Mutating a minibinder against a beta-lactamase-related protein

The surface this binder covered was made mostly of loops. It belongs to a beta-lactamase-related domain-containing protein from a Nitrospirota bacterium, and the sequence used may be a single domain.

Target sequence: MKHKLKGNYEREREVWLDGERLDPKPSQKYHNHSPDGFNWGYLGSGCAQLALAIMLKLTGEAVGYQMFKEKVIAGLPQGESFEIEFEL

One stretch of the target ran from His33 through Tyr42 and Leu43 to a helix at Ser45. Another held Gln78, Gly79 and Glu80, while Tyr9 and Arg13 completed the patch. The binder, a 79-residue miniprotein, faced this surface with its first and third helices.

Starting binder: SRIVQFFMDFAAAYLRAVKSLPGPEGREKKRELLEEYLRKGGKLYDEIKKDPDVTPVQKDDAREVLLWNARKMLELIAQ

Backbone model:
Amino acid sequence: MKHKLKGNYEREREVWLDGERLDPKPSQKYHNHSPDGFNWGYLGSGCAQLALAIMLKLTGEAVGYQMFKEKVIAGLPQGESFEIEFEL
Amino acid sequence: SRIVQFFMDFAAAYLRAVKSLPGPEGREKKRELLEEYLRKGGKLYDEIKKDPDVTPVQKDDAREVLLWNARKMLELIAQ
């Protein structure tokens, strides 16, 4: 199933998954990689946090989020807004 | 964080310079830019490691930004 992911770097790195704002807090409660929230375009803590949030939201489980970080999140445009489609 | 953004801006300047050079003909210049990037980036990283107001997470993130962009420059050199 295809999903849509949108990041607005200039709006405090706000992320939208399938048209809904993705809240960092539930994933931070699960495992707080990044107190400052989401980031993308490299292999840092905000990238791990974003990948975890997406996997928890879409699957209800954390399984595979480090791989998702490496394959999808790290490749997003560093320091820039984006809009992509992806499949798990 | 301001720390991560600072290192992203630093890396972006070098990445733009590397991308502006012609492919095989510019390879030596690309290597010189990468070496300068690593030298200056390493010094900047050493400064944040000494700063008691920078958290361990921020230090790790700065290092990861430096390394990620170094890897990108290496890929461009290899083309």

Every structure and binding outcome here was predicted by computer, and none was measured. A script chose the mutations, all in the binder, and each variant was made from the current lead and compared with it.

1. The variant p.Met8Leu/p.Asn69Met was predicted to weaken binding greatly. Met8, in the first helix, had rested against the target's Tyr42 and Gln78, while Asn69, in the third, had hydrogen-bonded to Gln78. Leucine has less reach than methionine, and methionine cannot replace an amide's hydrogen bonding, so either mutation could have mattered. The variant could not be placed reliably on the target.

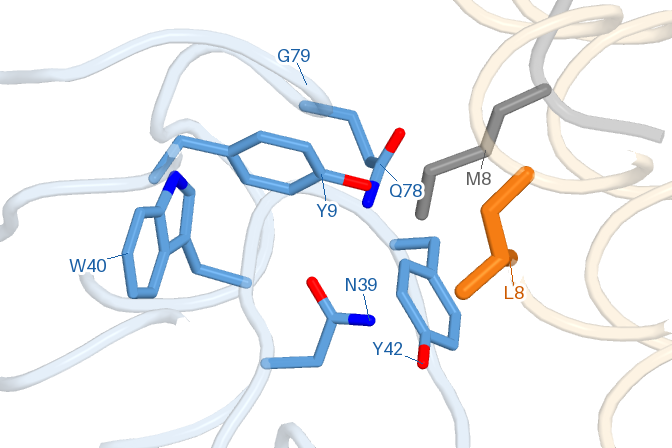
The p.Met8Leu mutation near the target's Tyr42 and Gln78, with the old side chain in gray, the new one in orange and target residues in blue. Each close-up shows one of several predicted models, with close polar atoms joined by dashes; the description keeps to bonds found in a majority of the models.

2. With p.Val4Ser/p.Asn69Ser came a large predicted loss. Val4, in the first helix, had only grazed the target's Asn39 and Tyr42. Serine at 69 is polar but may be too short to reach Gln78 as asparagine did. That remained a guess, since two residues changed and no dependable binding arrangement emerged.

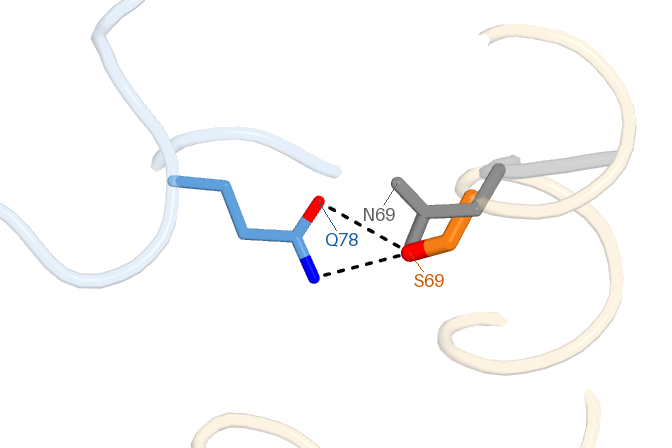
The p.Asn69Ser mutation beside the target's Gln78.

3. Binding was predicted to be much weaker for p.Met8His/p.Asp61Val. Asp61, in the third helix, had lain against the target's Tyr42 and hydrogen-bonded to Ser45, including its backbone. Valine's side chain cannot make such bonds, and histidine put a polar ring in place of flexible, greasy Met8. The complex was too uncertain to show new contacts.

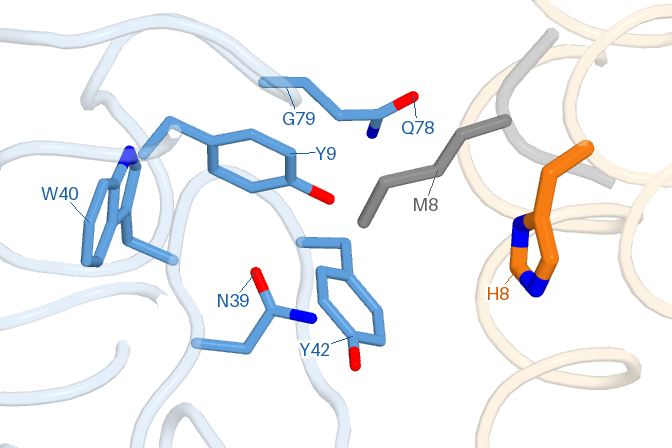
The p.Met8His mutation near the target's Tyr42 and Gln78, with the variant overlaid on the earlier design's pose.

4. The pair p.Ser1Gly/p.Glu64Asp left predicted binding essentially unchanged. The binder's first residue brushed the target's Arg13 and Asp36 both before and after. In the third helix, Glu64 had lain across the target's Tyr42, Leu43 and Gly44, and the shorter aspartate kept only Gly44, suggesting that the extra reach contributed little. The starting design remained the current lead.

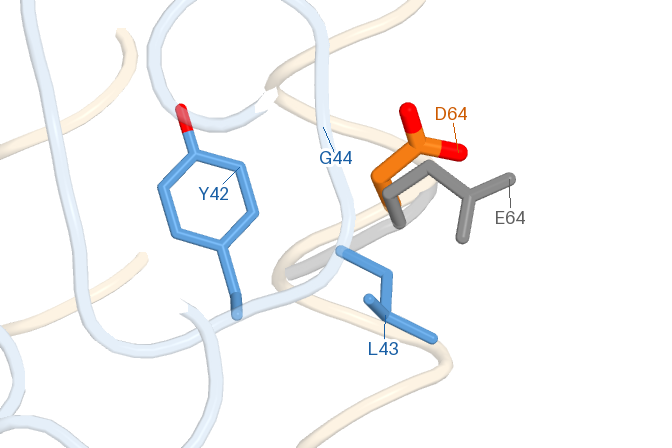
The p.Glu64Asp mutation alongside the target's Tyr42, Leu43 and Gly44.

5. For p.Phe6Ala/p.Lys40Glu, the result was a predicted gain. Neither position, in the first and second helices respectively, touched the target consistently before or after. Elsewhere, the backbone of the binder's Ala12 gained a hydrogen bond to the target's Gln78, while Glu64 lost contact with Gly44 and Trp68 lost its hydrogen bond to the Gly41 backbone. Removing a bulky ring or reversing a charge may have adjusted how the helices sat, but neither could be credited alone. Both mutations were carried forward.

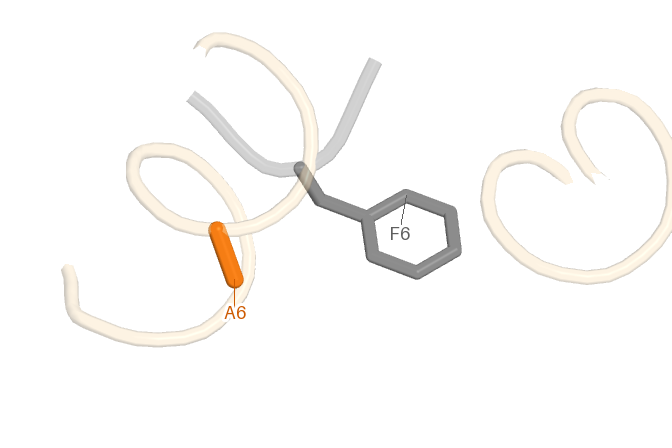
The p.Phe6Ala mutation, with no target residue near enough to draw.

6. The combination p.Leu15Gln/p.Asp61Met produced a steep predicted loss. Leu15, in the first helix, had lightly touched the target's Gln78. In the current lead, Asp61 hydrogen-bonded to the target's Tyr42 and Ser45 backbone, a role methionine is poorly suited to. With no trustworthy placement of the variant, the two effects could not be separated.

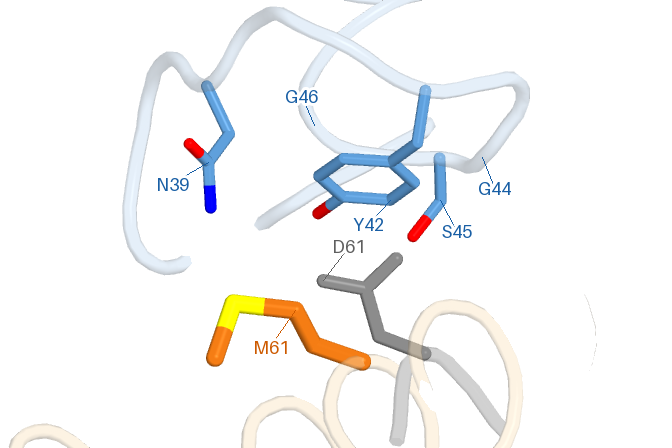
The p.Asp61Met mutation near the target's Tyr42, Gly44 and Ser45.

7. Introducing p.Asp9Phe/p.Asp61Trp was predicted to weaken binding severely. Asp9, in the first helix, had only skimmed the target's Tyr9. Both acids became large aromatics, and tryptophan at 61 plausibly crowded the spot by Ser45 while removing the carboxylate that bonded there. The modelled complex was too doubtful to confirm this.

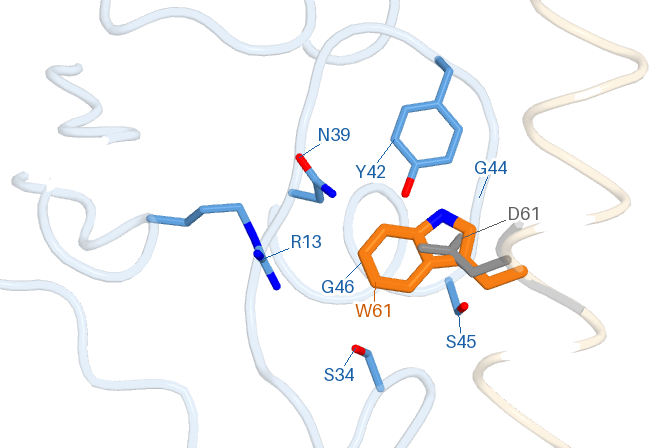
The p.Asp61Trp mutation near the target's Tyr42 and Ser45, with the variant superimposed on the earlier design's pose.

8. On its own, p.Asp61Thr gave a large predicted loss. Threonine merely brushed the target's Tyr42 and kept neither of aspartate's hydrogen bonds, to Tyr42 and the Ser45 backbone. The binder's Glu64 moved in against Tyr42 and Gly44 and bonded to Ser45, but Ala12 lost its bond to Gln78. Backbone NH groups near the start of a helix are good partners for a carboxylate, which may be why a small hydroxyl was no substitute.

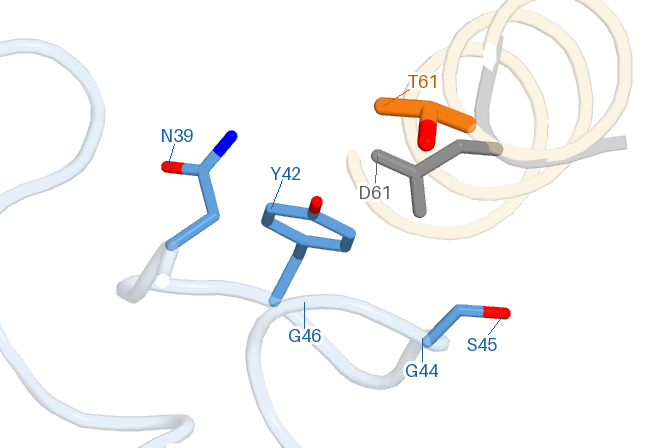
The p.Asp61Thr mutation facing the target's Tyr42, Ser45 and Gly46.

9. The mutation p.Val57Ser was predicted to weaken binding. Val57, in the third helix, had sat loosely by the target's His33, Pro35 and Ser45, and serine formed a hydrogen bond to the His33 backbone. The binder's Asp9 also gained a bond to the target's Tyr9, and Trp68 traded close packing with Gly41 for a backbone hydrogen bond. Exposed hydrogen bonds compete with water, so these may have been worth less than the nonpolar contact given up.

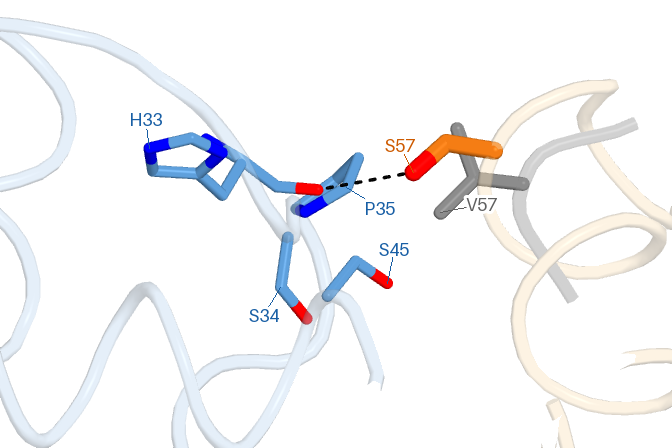
The p.Val57Ser mutation near the target's His33, Pro35 and Ser45.

10. A heavy predicted loss followed p.Ala12Arg. Ala12, in the first helix, had nestled against the target's Gln78 and bonded to it through its own backbone. Arginine instead reached Glu80 and formed a salt bridge, while the binder's Gln5 lost its hydrogen bond to Arg13. The charge pair apparently did not make up for the close approach that a small residue allowed.

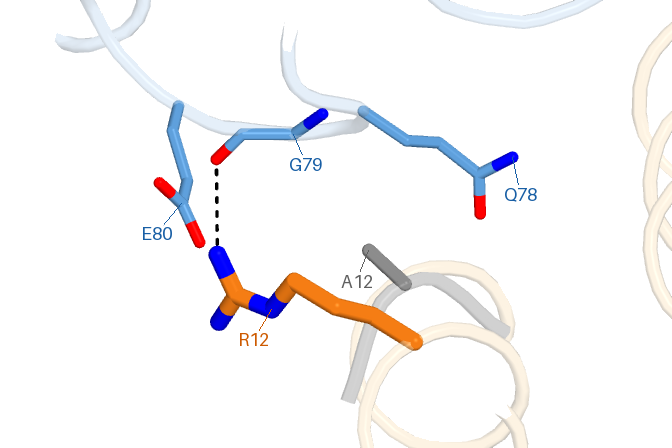
The p.Ala12Arg mutation by the target's Gln78, Gly79 and Glu80.

11. Predicted binding fell sharply with p.Glu64Pro. Glutamate and proline alike made only glancing contact with the target's Leu43, and the binder even gained contacts between Met8 and Tyr42 and between Asp61 and Ser45. The contacts did not explain the result. Proline lacks the backbone NH a helix needs, so strain in the third helix was a likely cause.

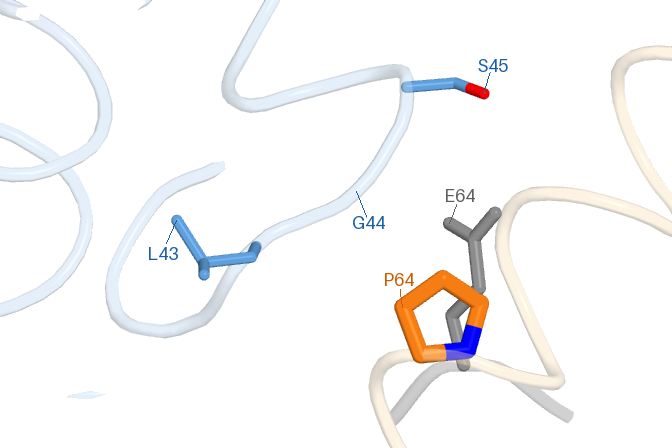
The p.Glu64Pro mutation near the target's Leu43, Gly44 and Ser45.

12. The variant p.Ala12Leu was predicted to weaken binding substantially. Leucine lay against the target's Gln78 and Gly79, but the backbone hydrogen bond to Gln78 disappeared and the binder shifted. Its Gln5 lost the bonds to the target's Tyr9 and Arg13, and its Arg16 lost a salt bridge with Glu80. Together with the arginine variant, this suggested that position 12 had little room for bulk, charged or greasy.

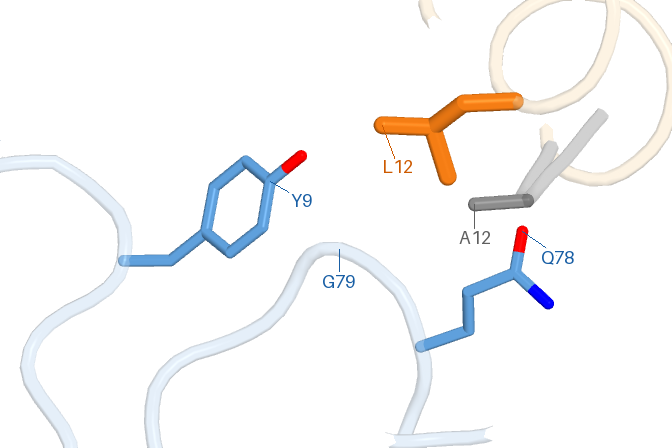
The p.Ala12Leu mutation next to the target's Gln78 and Gly79.

13. Making p.Leu15Ile led to a predicted loss. Both side chains only just reached the target's Gln78, so the contacts offered no explanation. Isoleucine branches closer to the backbone and may have fitted the first helix less comfortably.

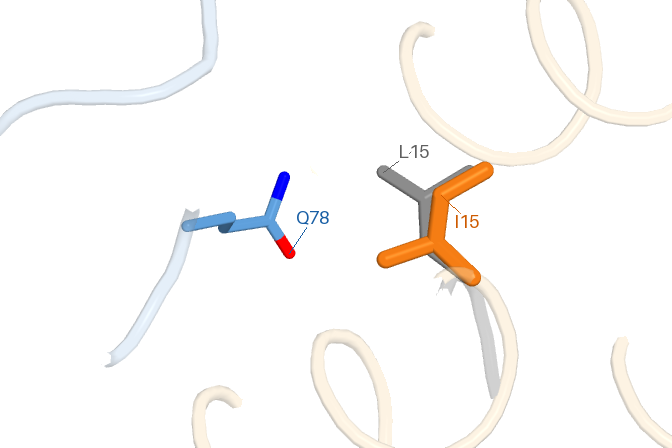
The p.Leu15Ile mutation near the target's Gln78.

14. The outcome for p.Glu64Phe was a major predicted loss. The ring skimmed the target's Leu43 just as glutamate had. Elsewhere, the binder's Ala12 lost its bond to Gln78, Asp9 gained one to the target's Tyr9, and Trp68 exchanged packing with Gly41 for a hydrogen bond. A large nonpolar group seemed to find no pocket here, whereas the earlier variant that kept an acid had been tolerated.

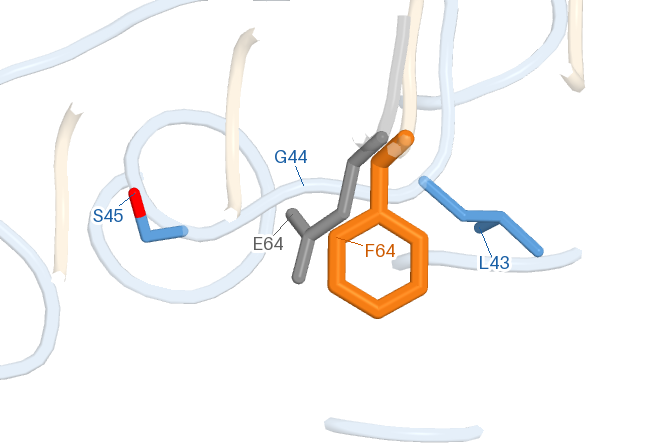
The p.Glu64Phe mutation beside the target's Leu43, Gly44 and Ser45.

15. The mutation p.Val65Leu was predicted to strengthen binding greatly. This third-helix position leaned on the target's Tyr42 both before and after, so the gain came without a new partner. Leucine reaches further and favors helices more than valine does, and it may have covered the aromatic ring better while steadying the helix. The variant became the current lead.

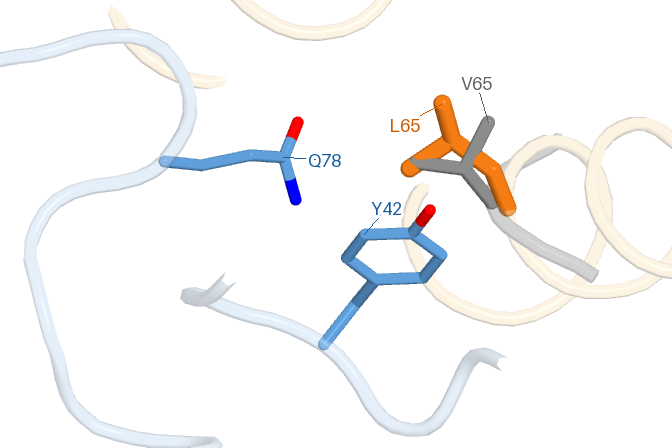
The p.Val65Leu mutation with the target's Tyr42 and Gln78.

16. With p.Gln5Met/p.Asp61Glu, the predicted loss was large. Gln5, in the first helix, had hydrogen-bonded to the target's Tyr9 and Arg13, whereas methionine only rested on Tyr9. Glu61 kept the bond to the Ser45 backbone, added bonds to Tyr42 and the Gly46 backbone, and lay against Tyr42, Gly44 and Ser45. The binder's Leu65 gained contact with Gln78, but Ala12 lost its bond there. The richer contacts at 61 did not rescue the pair, though glutamate itself could not be blamed.

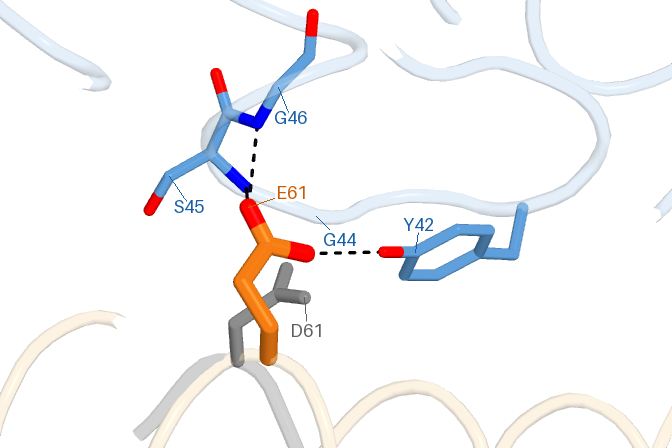
The p.Asp61Glu mutation among the target's Tyr42, Gly44, Ser45 and Gly46.

17. Alone, p.Gln5Trp was predicted to weaken binding by a wide margin. Tryptophan lay against the target's Tyr9 and Arg13 but bonded to neither. As with methionine, nonpolar contact had replaced glutamine's hydrogen bonds, suggesting that this part of the target preferred a polar partner.

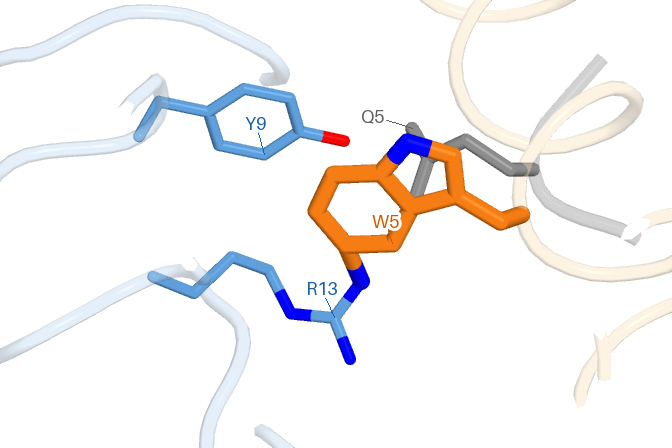
The p.Gln5Trp mutation against the target's Tyr9 and Arg13.

The best design overall was p.Phe6Ala/p.Lys40Glu/p.Val65Leu. It showed a large predicted gain over the start, and its interface was modelled with confidence.

Final binder: SRIVQAFMDFAAAYLRAVKSLPGPEGREKKRELLEEYLREGGKLYDEIKKDPDVTPVQKDDARELLLWNARKMLELIAQ

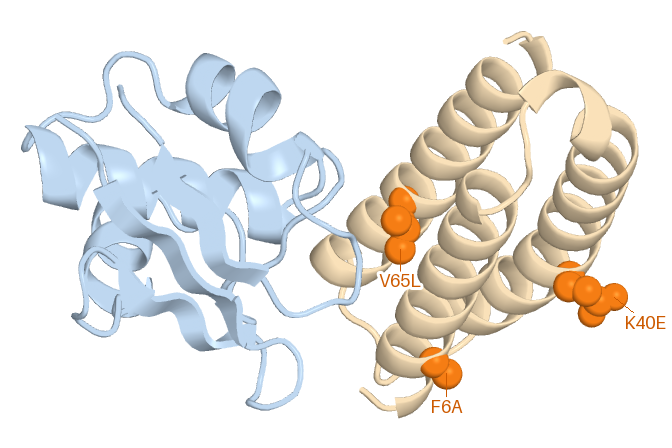
The whole final complex, with the target in pale blue, the binder in pale orange and side chains that differ from the start as orange spheres.

For this target, the predictions favored a nonpolar center held between polar contacts. At the center, the binder's Leu65 covered the target's Tyr42, and Trp68 lay across Gly41, Tyr42 and Leu43. Around them, the favored residues were aspartate at 61 for the Ser45 backbone, glutamine at 5 for Tyr9 and Arg13, and a small alanine at 12 against Gln78. The binder's Asn69 also bonded to Gln78, though it was never changed alone. Arg16 paired with the target's Glu80 and Gln58 with Asp36, but like Trp68 these were never varied.

The predictions also favored keeping an acid at 64, valine at 57 and leucine at 15, along with the Ala6 and Glu40 pair away from the interface. They argued against bulk at 12, proline or phenylalanine at 64, and giving up the hydrogen bonds at 5 or 61. A new hydrogen bond or salt bridge was not enough by itself, and the largest predicted gain came from a slightly bigger side chain at an existing nonpolar contact.